Shaping a nanobody against Roseomonas TonB

The starting design is a nanobody that meets its target, the TonB protein of Roseomonas, with all three binding loops. CDR3 runs alongside a target strand, while CDR1 and CDR2 rest against a helix.

Target sequence: MRIQGANPGADWMAAFRAWLDRNGYYPQMAAMAGEDGTATVRFTVLKNGRVQDLRLVSRSGSKWLDMGAQAMLRDKTLPPFPEGTRADSTEITLTIDYILIRR

Starting nanobody: QVQLVESGGGLVQAGGSLRLSCAASGRTPGIFLMGWFRQAPGKERESVAAIELSNGNTHYADSVKGRFTISRDNSKNTVYLQMNSLKPEDTAVYYCAAFAADPGSGLRADIYWGQGTQVTVSS

Residues are numbered sequentially along each chain, not by an antibody scheme. In CDR3, Ala109 and Ile111 form backbone hydrogen bonds with target Ile99, Ile101 and Arg103, and Asp110 makes a salt bridge to that arginine. Binder Phe32, Leu33, Ala50, Glu52, His59 and Phe99 cover target Gln28, Met29, Ala31 and Met32.

Every structure and binding outcome here is predicted, and none is measured. Each mutant changes the nanobody and is compared with the working design, the best one so far.

1. What happens when Ile111 changes to Phe? Predicted binding is essentially unchanged. The ring lies against target Leu100 and Arg102 as isoleucine does, and the backbone bonds to target Ile101 and Arg103 persist. Extra bulk seems to add little, and Ile111 stays.

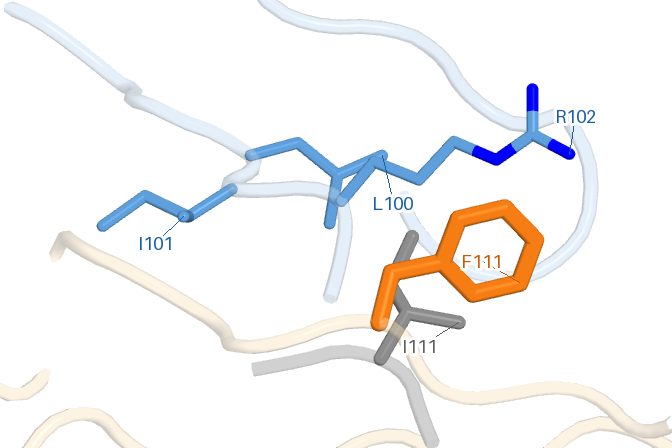
Ile111 to Phe beside target Leu100, Ile101 and Arg102, with the old side chain gray, the new one orange and target residues blue. Dashes in these pictures mark polar contacts in a single prediction; the text counts only contacts that most of the models share.

2. How does Arg108 to Ser fare? Predicted affinity holds about level, so the change is not kept. Arginine rests on target Ile99, which the short serine only grazes. Neither the long side chain nor its charge appears essential.

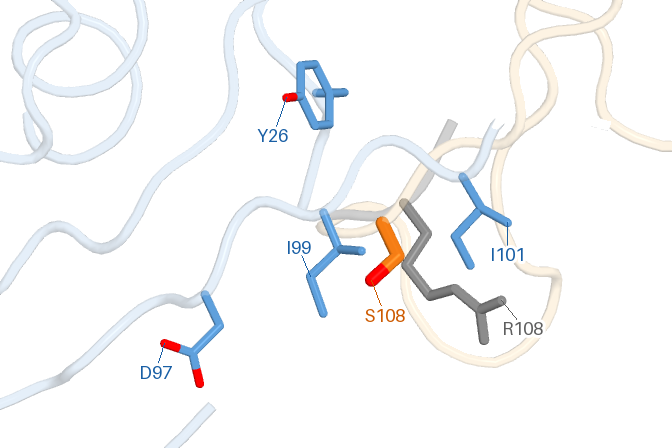
Arg108 to Ser near target Tyr26, Asp97, Ile99 and Ile101.

3. What about Ala50 to Pro together with Arg108 to Asn? This mutant is a poorer predicted binder and is dropped. The original residues touch target Met32 and Ile99, respectively, but the mutant has no reliable modelled placement to compare. Proline might distort its strand, though neither change is isolated.

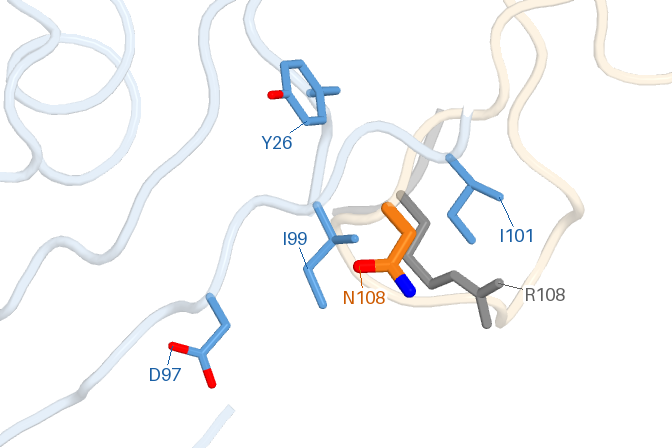
Arg108 to Asn with target Tyr26, Asp97, Ile99 and Ile101.

4. What does Phe32 to Tyr do? Predicted binding is reduced, and Phe32 remains. Phenylalanine sits against target Gln28 and Ala31. The added hydroxyl may be awkward to accommodate, but the mutant's position is too uncertain for contacts to explain the result.

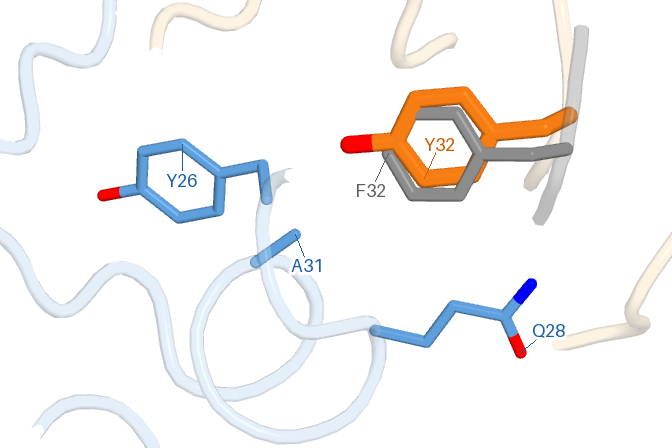
Phe32 to Tyr near target Tyr26, Gln28 and Ala31.

5. How do Phe32 to Trp and Ala109 to Tyr perform together? They come out far behind in the prediction and are discarded. No dependable arrangement of the complex emerges. Ala109 normally nestles against target Tyr26 while bonding to the strand, so a ring might crowd it, but either change could be responsible.

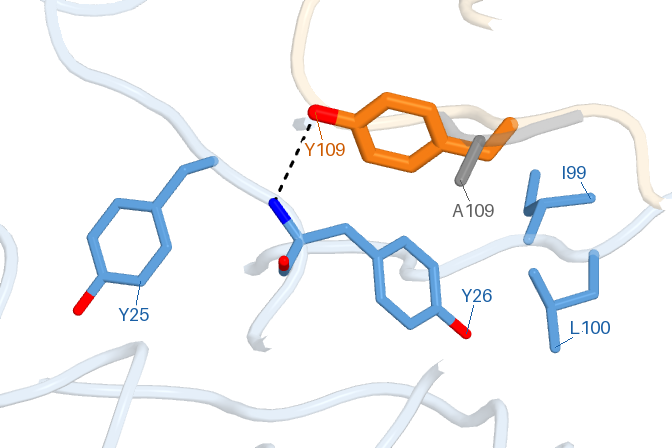
Ala109 to Tyr among target Tyr25, Tyr26, Ile99 and Leu100.

6. What follows from Leu107 to Phe? Predicted affinity increases greatly, and this becomes the working design. Leucine contacts target Gly24, Ile96 and Tyr98. Phenylalanine keeps these, reaches target Met1 and Met72, and gains a backbone hydrogen bond with target Ile99. The larger ring probably fills this hydrophobic pocket more completely and steadies the strand pairing.

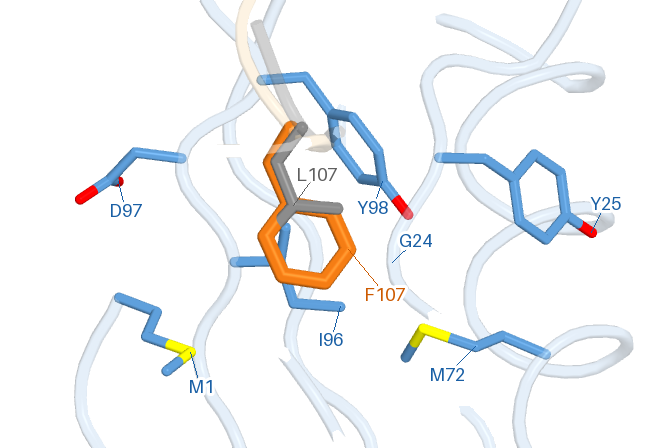
Leu107 to Phe among target Met1, Gly24, Met72, Ile96 and Tyr98.

7. What is the effect of Phe99 to Leu with Phe107 to Tyr? The pair underperforms in silico and is set aside. Leu99 still touches target Ala31, while Tyr107 keeps the pocket contacts and adds a hydrogen bond to the backbone of target Leu20. Binder Ile111 loses target Leu100. Burying a hydroxyl may carry a cost, as may shrinking residue 99, and this mutant cannot separate the two.

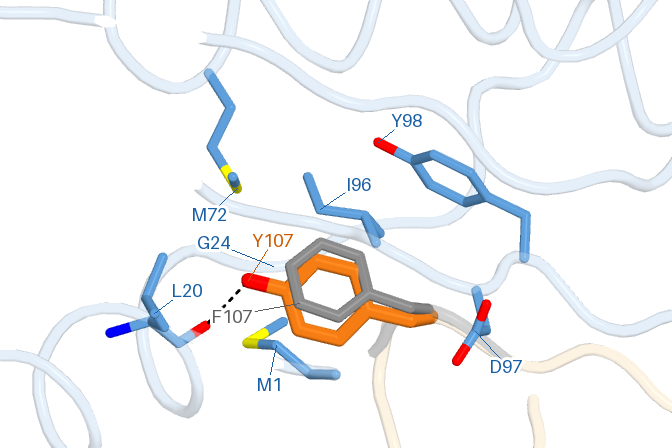
Phe107 to Tyr with target Leu20, Gly24, Met72, Ile96 and Tyr98.

8. Where do Gly106 to Pro and Arg108 to Ile leave the design? Predicted binding is improved, and both are carried forward. Proline preserves glycine's backbone bond to target Tyr26 and adds contact with target Asp21 and Gly24. Ile108 touches target Ile101 as well as Ile99, and binder Asp102 gains a salt bridge to target Arg103. Proline may stiffen the loop, and branched isoleucine suits a hydrophobic strand, but their shares of the gain are unknown.

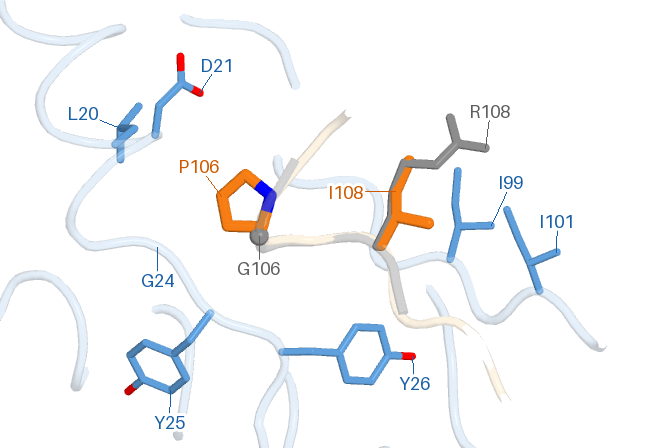
Gly106 to Pro and Arg108 to Ile beside target Asp21, Gly24, Tyr26, Ile99 and Ile101.

9. How does Ala50 to Gly combined with Ile111 to Arg compare? It is a better predicted binder and becomes the working design. Gly50 all but lets go of target Met32. Arg111 keeps the backbone bonds and spans target Leu100 and Arg102, where isoleucine by now touches only Leu100. Binder Phe99 also reaches target Leu100, although binder Phe32 loses target Ala31 and the Asp102 salt bridge disappears. The added packing may outweigh having two positive charges close together, but neither change can be credited alone.

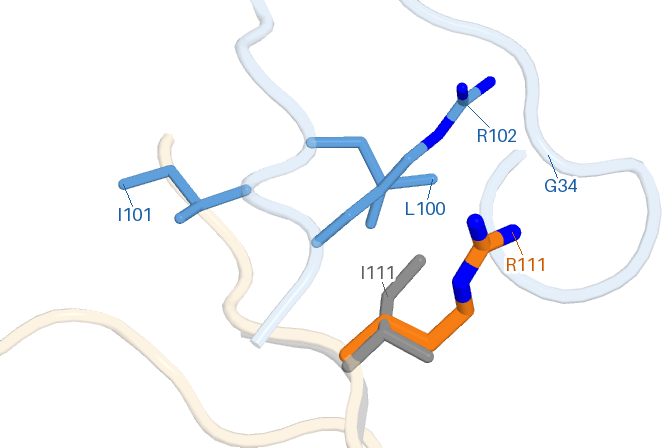
Ile111 to Arg near target Leu100, Ile101 and Arg102.

10. What comes of Tyr112 to Trp? The mutant ranks about even in the prediction, so Tyr112 stays. Both rings lie against target Arg103, and the larger one finds no additional partner.

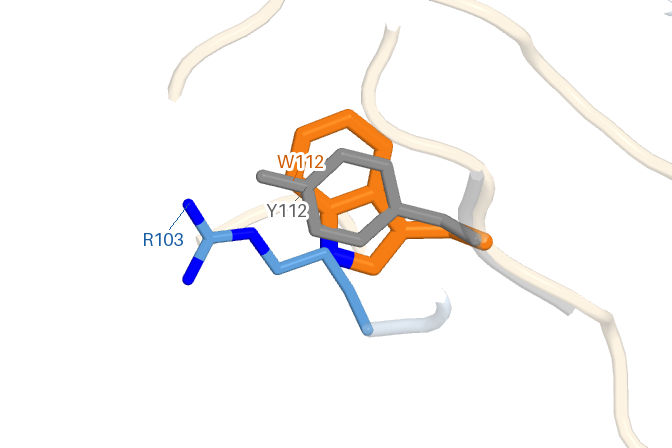
Tyr112 to Trp beside target Arg103.

11. Does Asn55 to Ser make a difference? Predicted binding barely moves, and the change is not adopted. Neither side chain at this CDR2 position makes lasting contact with the target, which probably explains the indifference.

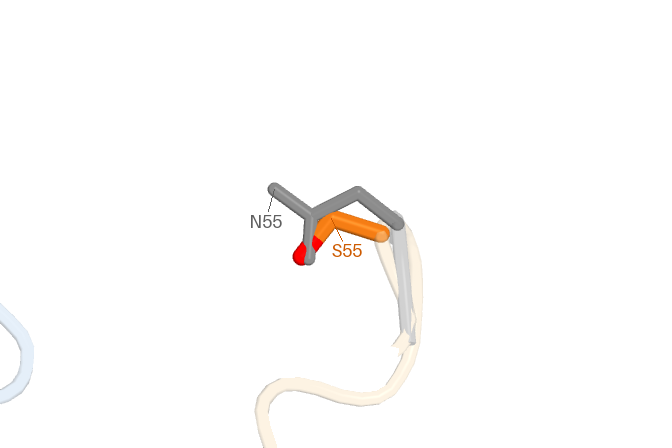
Asn55 to Ser, with no target residue close enough to draw.

12. What does Phe99 to Leu do by itself? Predicted affinity decreases sharply, and phenylalanine is retained. In the working design its ring touches target Ala31, Met32 and Leu100, linking helix and strand. Leucine keeps only Ala31, and binder Arg111 slips off target Arg102. The ring's breadth appears necessary to cover both surfaces.

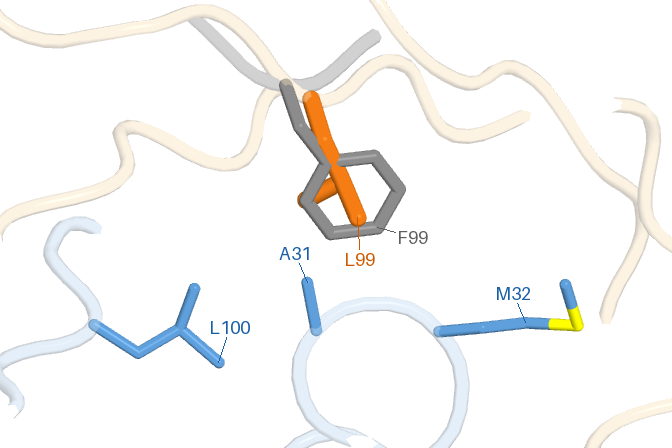
Phe99 to Leu with target Ala31, Met32 and Leu100.

13. How does Leu33 to Phe turn out? It comes out behind in the prediction and is not kept. Both residues contact target Gln28 and Met32, but around that methionine binder His59 loses contact and binder Ser47 gains it. The ring may disturb its neighbors' fit, though the contacts give no clear cause.

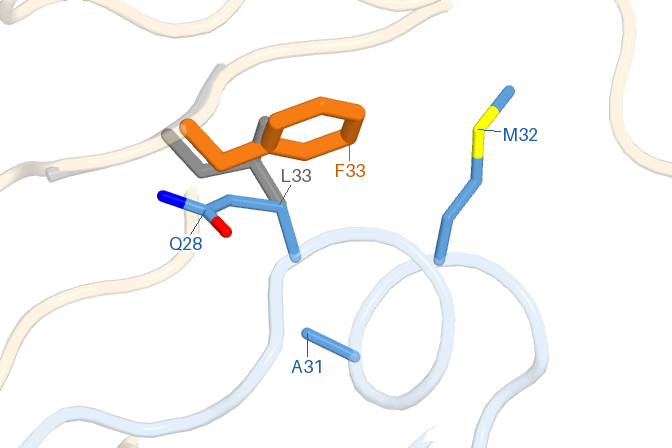
Leu33 to Phe near target Gln28, Ala31 and Met32.

14. What results from Ala109 to Ser plus Asp110 to Thr? Predicted affinity is much the same, and the working design stands. Serine retains the contact with target Tyr26 and both backbone bonds. Threonine still touches target Ile101 and Arg103 but cannot form aspartate's salt bridge, suggesting that this charge pair is dispensable.

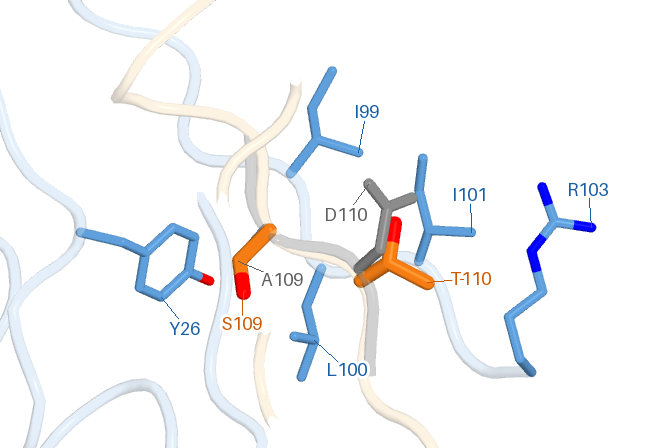
Ala109 to Ser and Asp110 to Thr along target Tyr26, Ile99, Ile101 and Arg103.

15. What happens with Phe32 to Tyr and Gly35 to Thr? Predicted binding is greatly reduced, and both are dropped. Tyr32 keeps target Gln28 but loses Tyr26. Thr35 presses on target Met32, which glycine only brushes, while binder Phe37 and Phe99 lose that methionine. Threonine may take up space they need, but Tyr32 already fares poorly alone in mutant 4, so both are suspect.

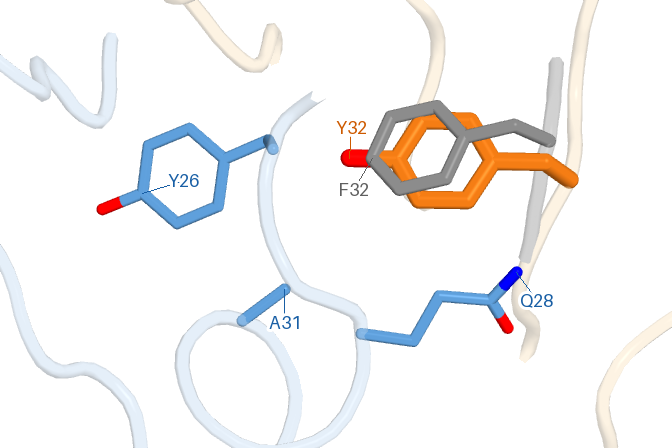
Phe32 to Tyr beside target Tyr26, Gln28 and Ala31.

16. What about Phe32 to Trp alone? Predicted binding is effectively unchanged, so Phe32 stays. Tryptophan keeps target Tyr26 and Gln28 and adds Ala31, while binder Phe107 loses target Met1. This tolerance points toward Tyr109 as the trouble in mutant 5, although the surrounding design now differs.

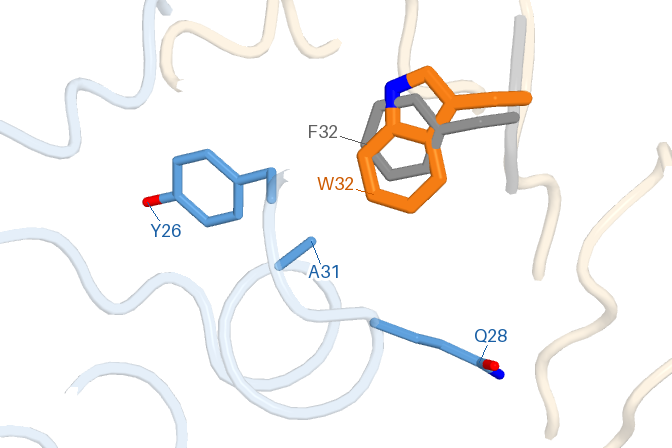
Phe32 to Trp with target Tyr26, Gln28 and Ala31.

17. How does Leu33 to His perform? It is a much poorer predicted binder and is discarded. Leucine fits against target Gln28 and Met32, whereas histidine scarcely reaches either. A polar ring seems a poor substitute here, and with phenylalanine also behind, shape probably matters alongside hydrophobicity.

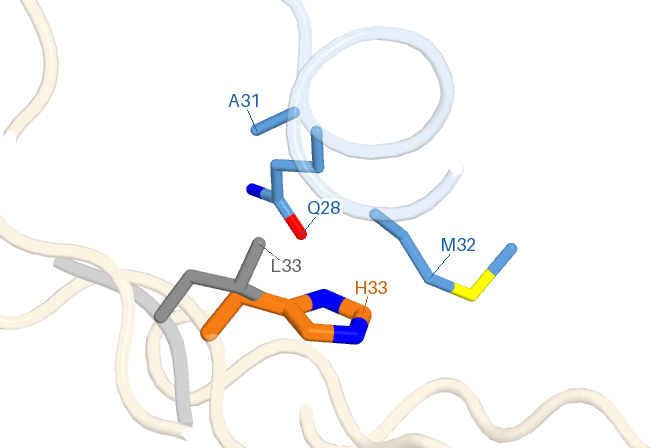
Leu33 to His near target Gln28, Ala31 and Met32.

18. What do Gly35 to Arg and Arg111 to Tyr bring? The mutant underperforms badly in silico and is not kept. Tyr111 preserves its predecessor's contacts and adds packing on target Ile101. Arg35 leans on target Met32 and hydrogen-bonds to its backbone, but binder Phe37 and Phe99 lose that residue, just as with Thr35. The repetition suggests crowding at position 35, though that change is never made alone.

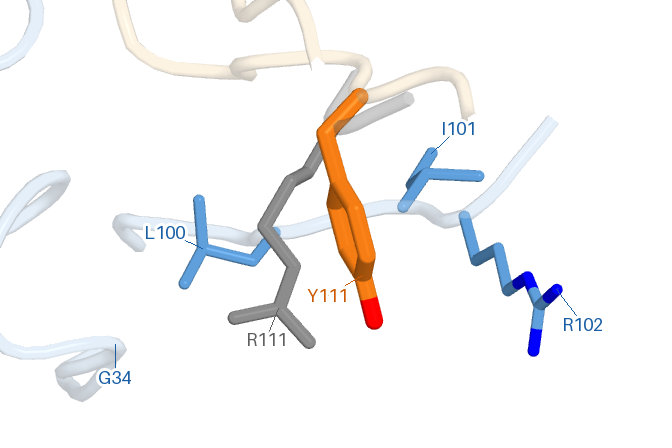
Arg111 to Tyr beside target Leu100, Ile101 and Arg102.

19. What is the outcome of Phe107 to Asn with Arg111 to His? Predicted affinity falls steeply, and the working design stands. Asn107 hydrogen-bonds to the backbone of target Asp97 but keeps only target Met1 of the ring's packing partners. His111 no longer rests on target Leu100 or Arg102. Both retain their backbone bonds, so lost side-chain packing at one or both sites is the likely cost.

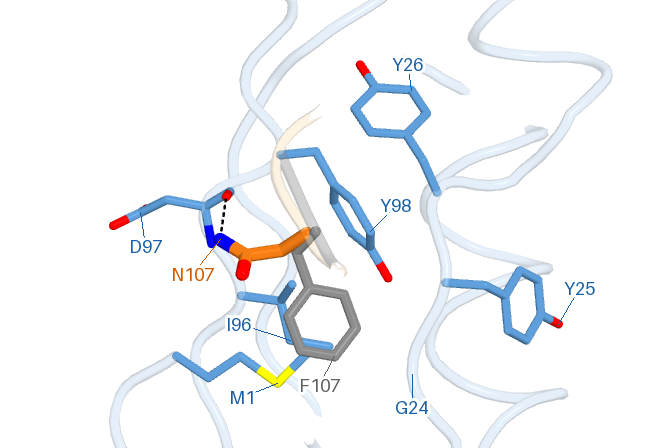
Phe107 to Asn among target Met1, Gly24, Ile96, Asp97 and Tyr98.

The best design overall is mutant 9, which carries Ala50 to Gly, Gly106 to Pro, Leu107 to Phe, Arg108 to Ile and Ile111 to Arg. It is a far better predicted binder than the start, and its interface is modelled with confidence.

Final nanobody: QVQLVESGGGLVQAGGSLRLSCAASGRTPGIFLMGWFRQAPGKERESVAGIELSNGNTHYADSVKGRFTISRDNSKNTVYLQMNSLKPEDTAVYYCAAFAADPGSPFIADRYWGQGTQVTVSS

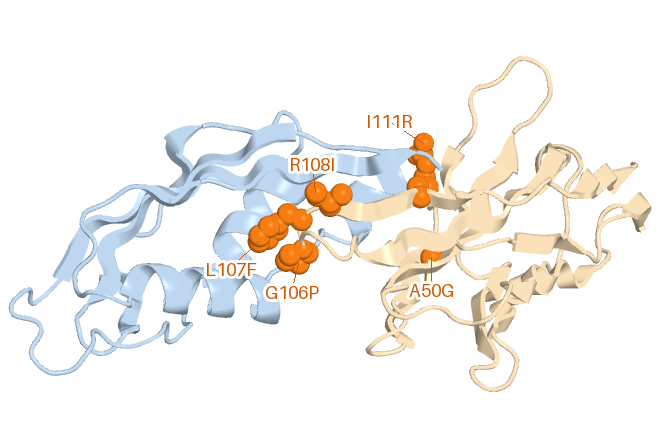
The whole final complex, with the target pale blue, the binder pale orange and side chains that differ from the start as orange spheres.

For this target, the predictions favor a CDR3 paired backbone to backbone with the strand from Ile99 onward and anchored by hydrophobic side chains. The clearest gain is Phe107 in the pocket formed by target Met1, Gly24, Met72, Ile96 and Tyr98. Binder Pro106 and Ile108 are favored as a pair, as are Gly50 and Arg111. Position 109 appears to suit a small residue, and 111 one that can lie across target Leu100 and Arg102. The salt bridge from binder Asp110 seems optional.

At the target helix, the predictions favor binder Phe99 bridging Met32 and Leu100, Leu33 against Gln28 and Met32, and Phe or Trp at position 32. They argue against Tyr at 32, Phe or His at 33 and Leu at 99. From paired changes only, they also caution against enlarging Gly35 or placing polar groups at 107, where a new hydrogen bond is no guarantee of better predicted binding.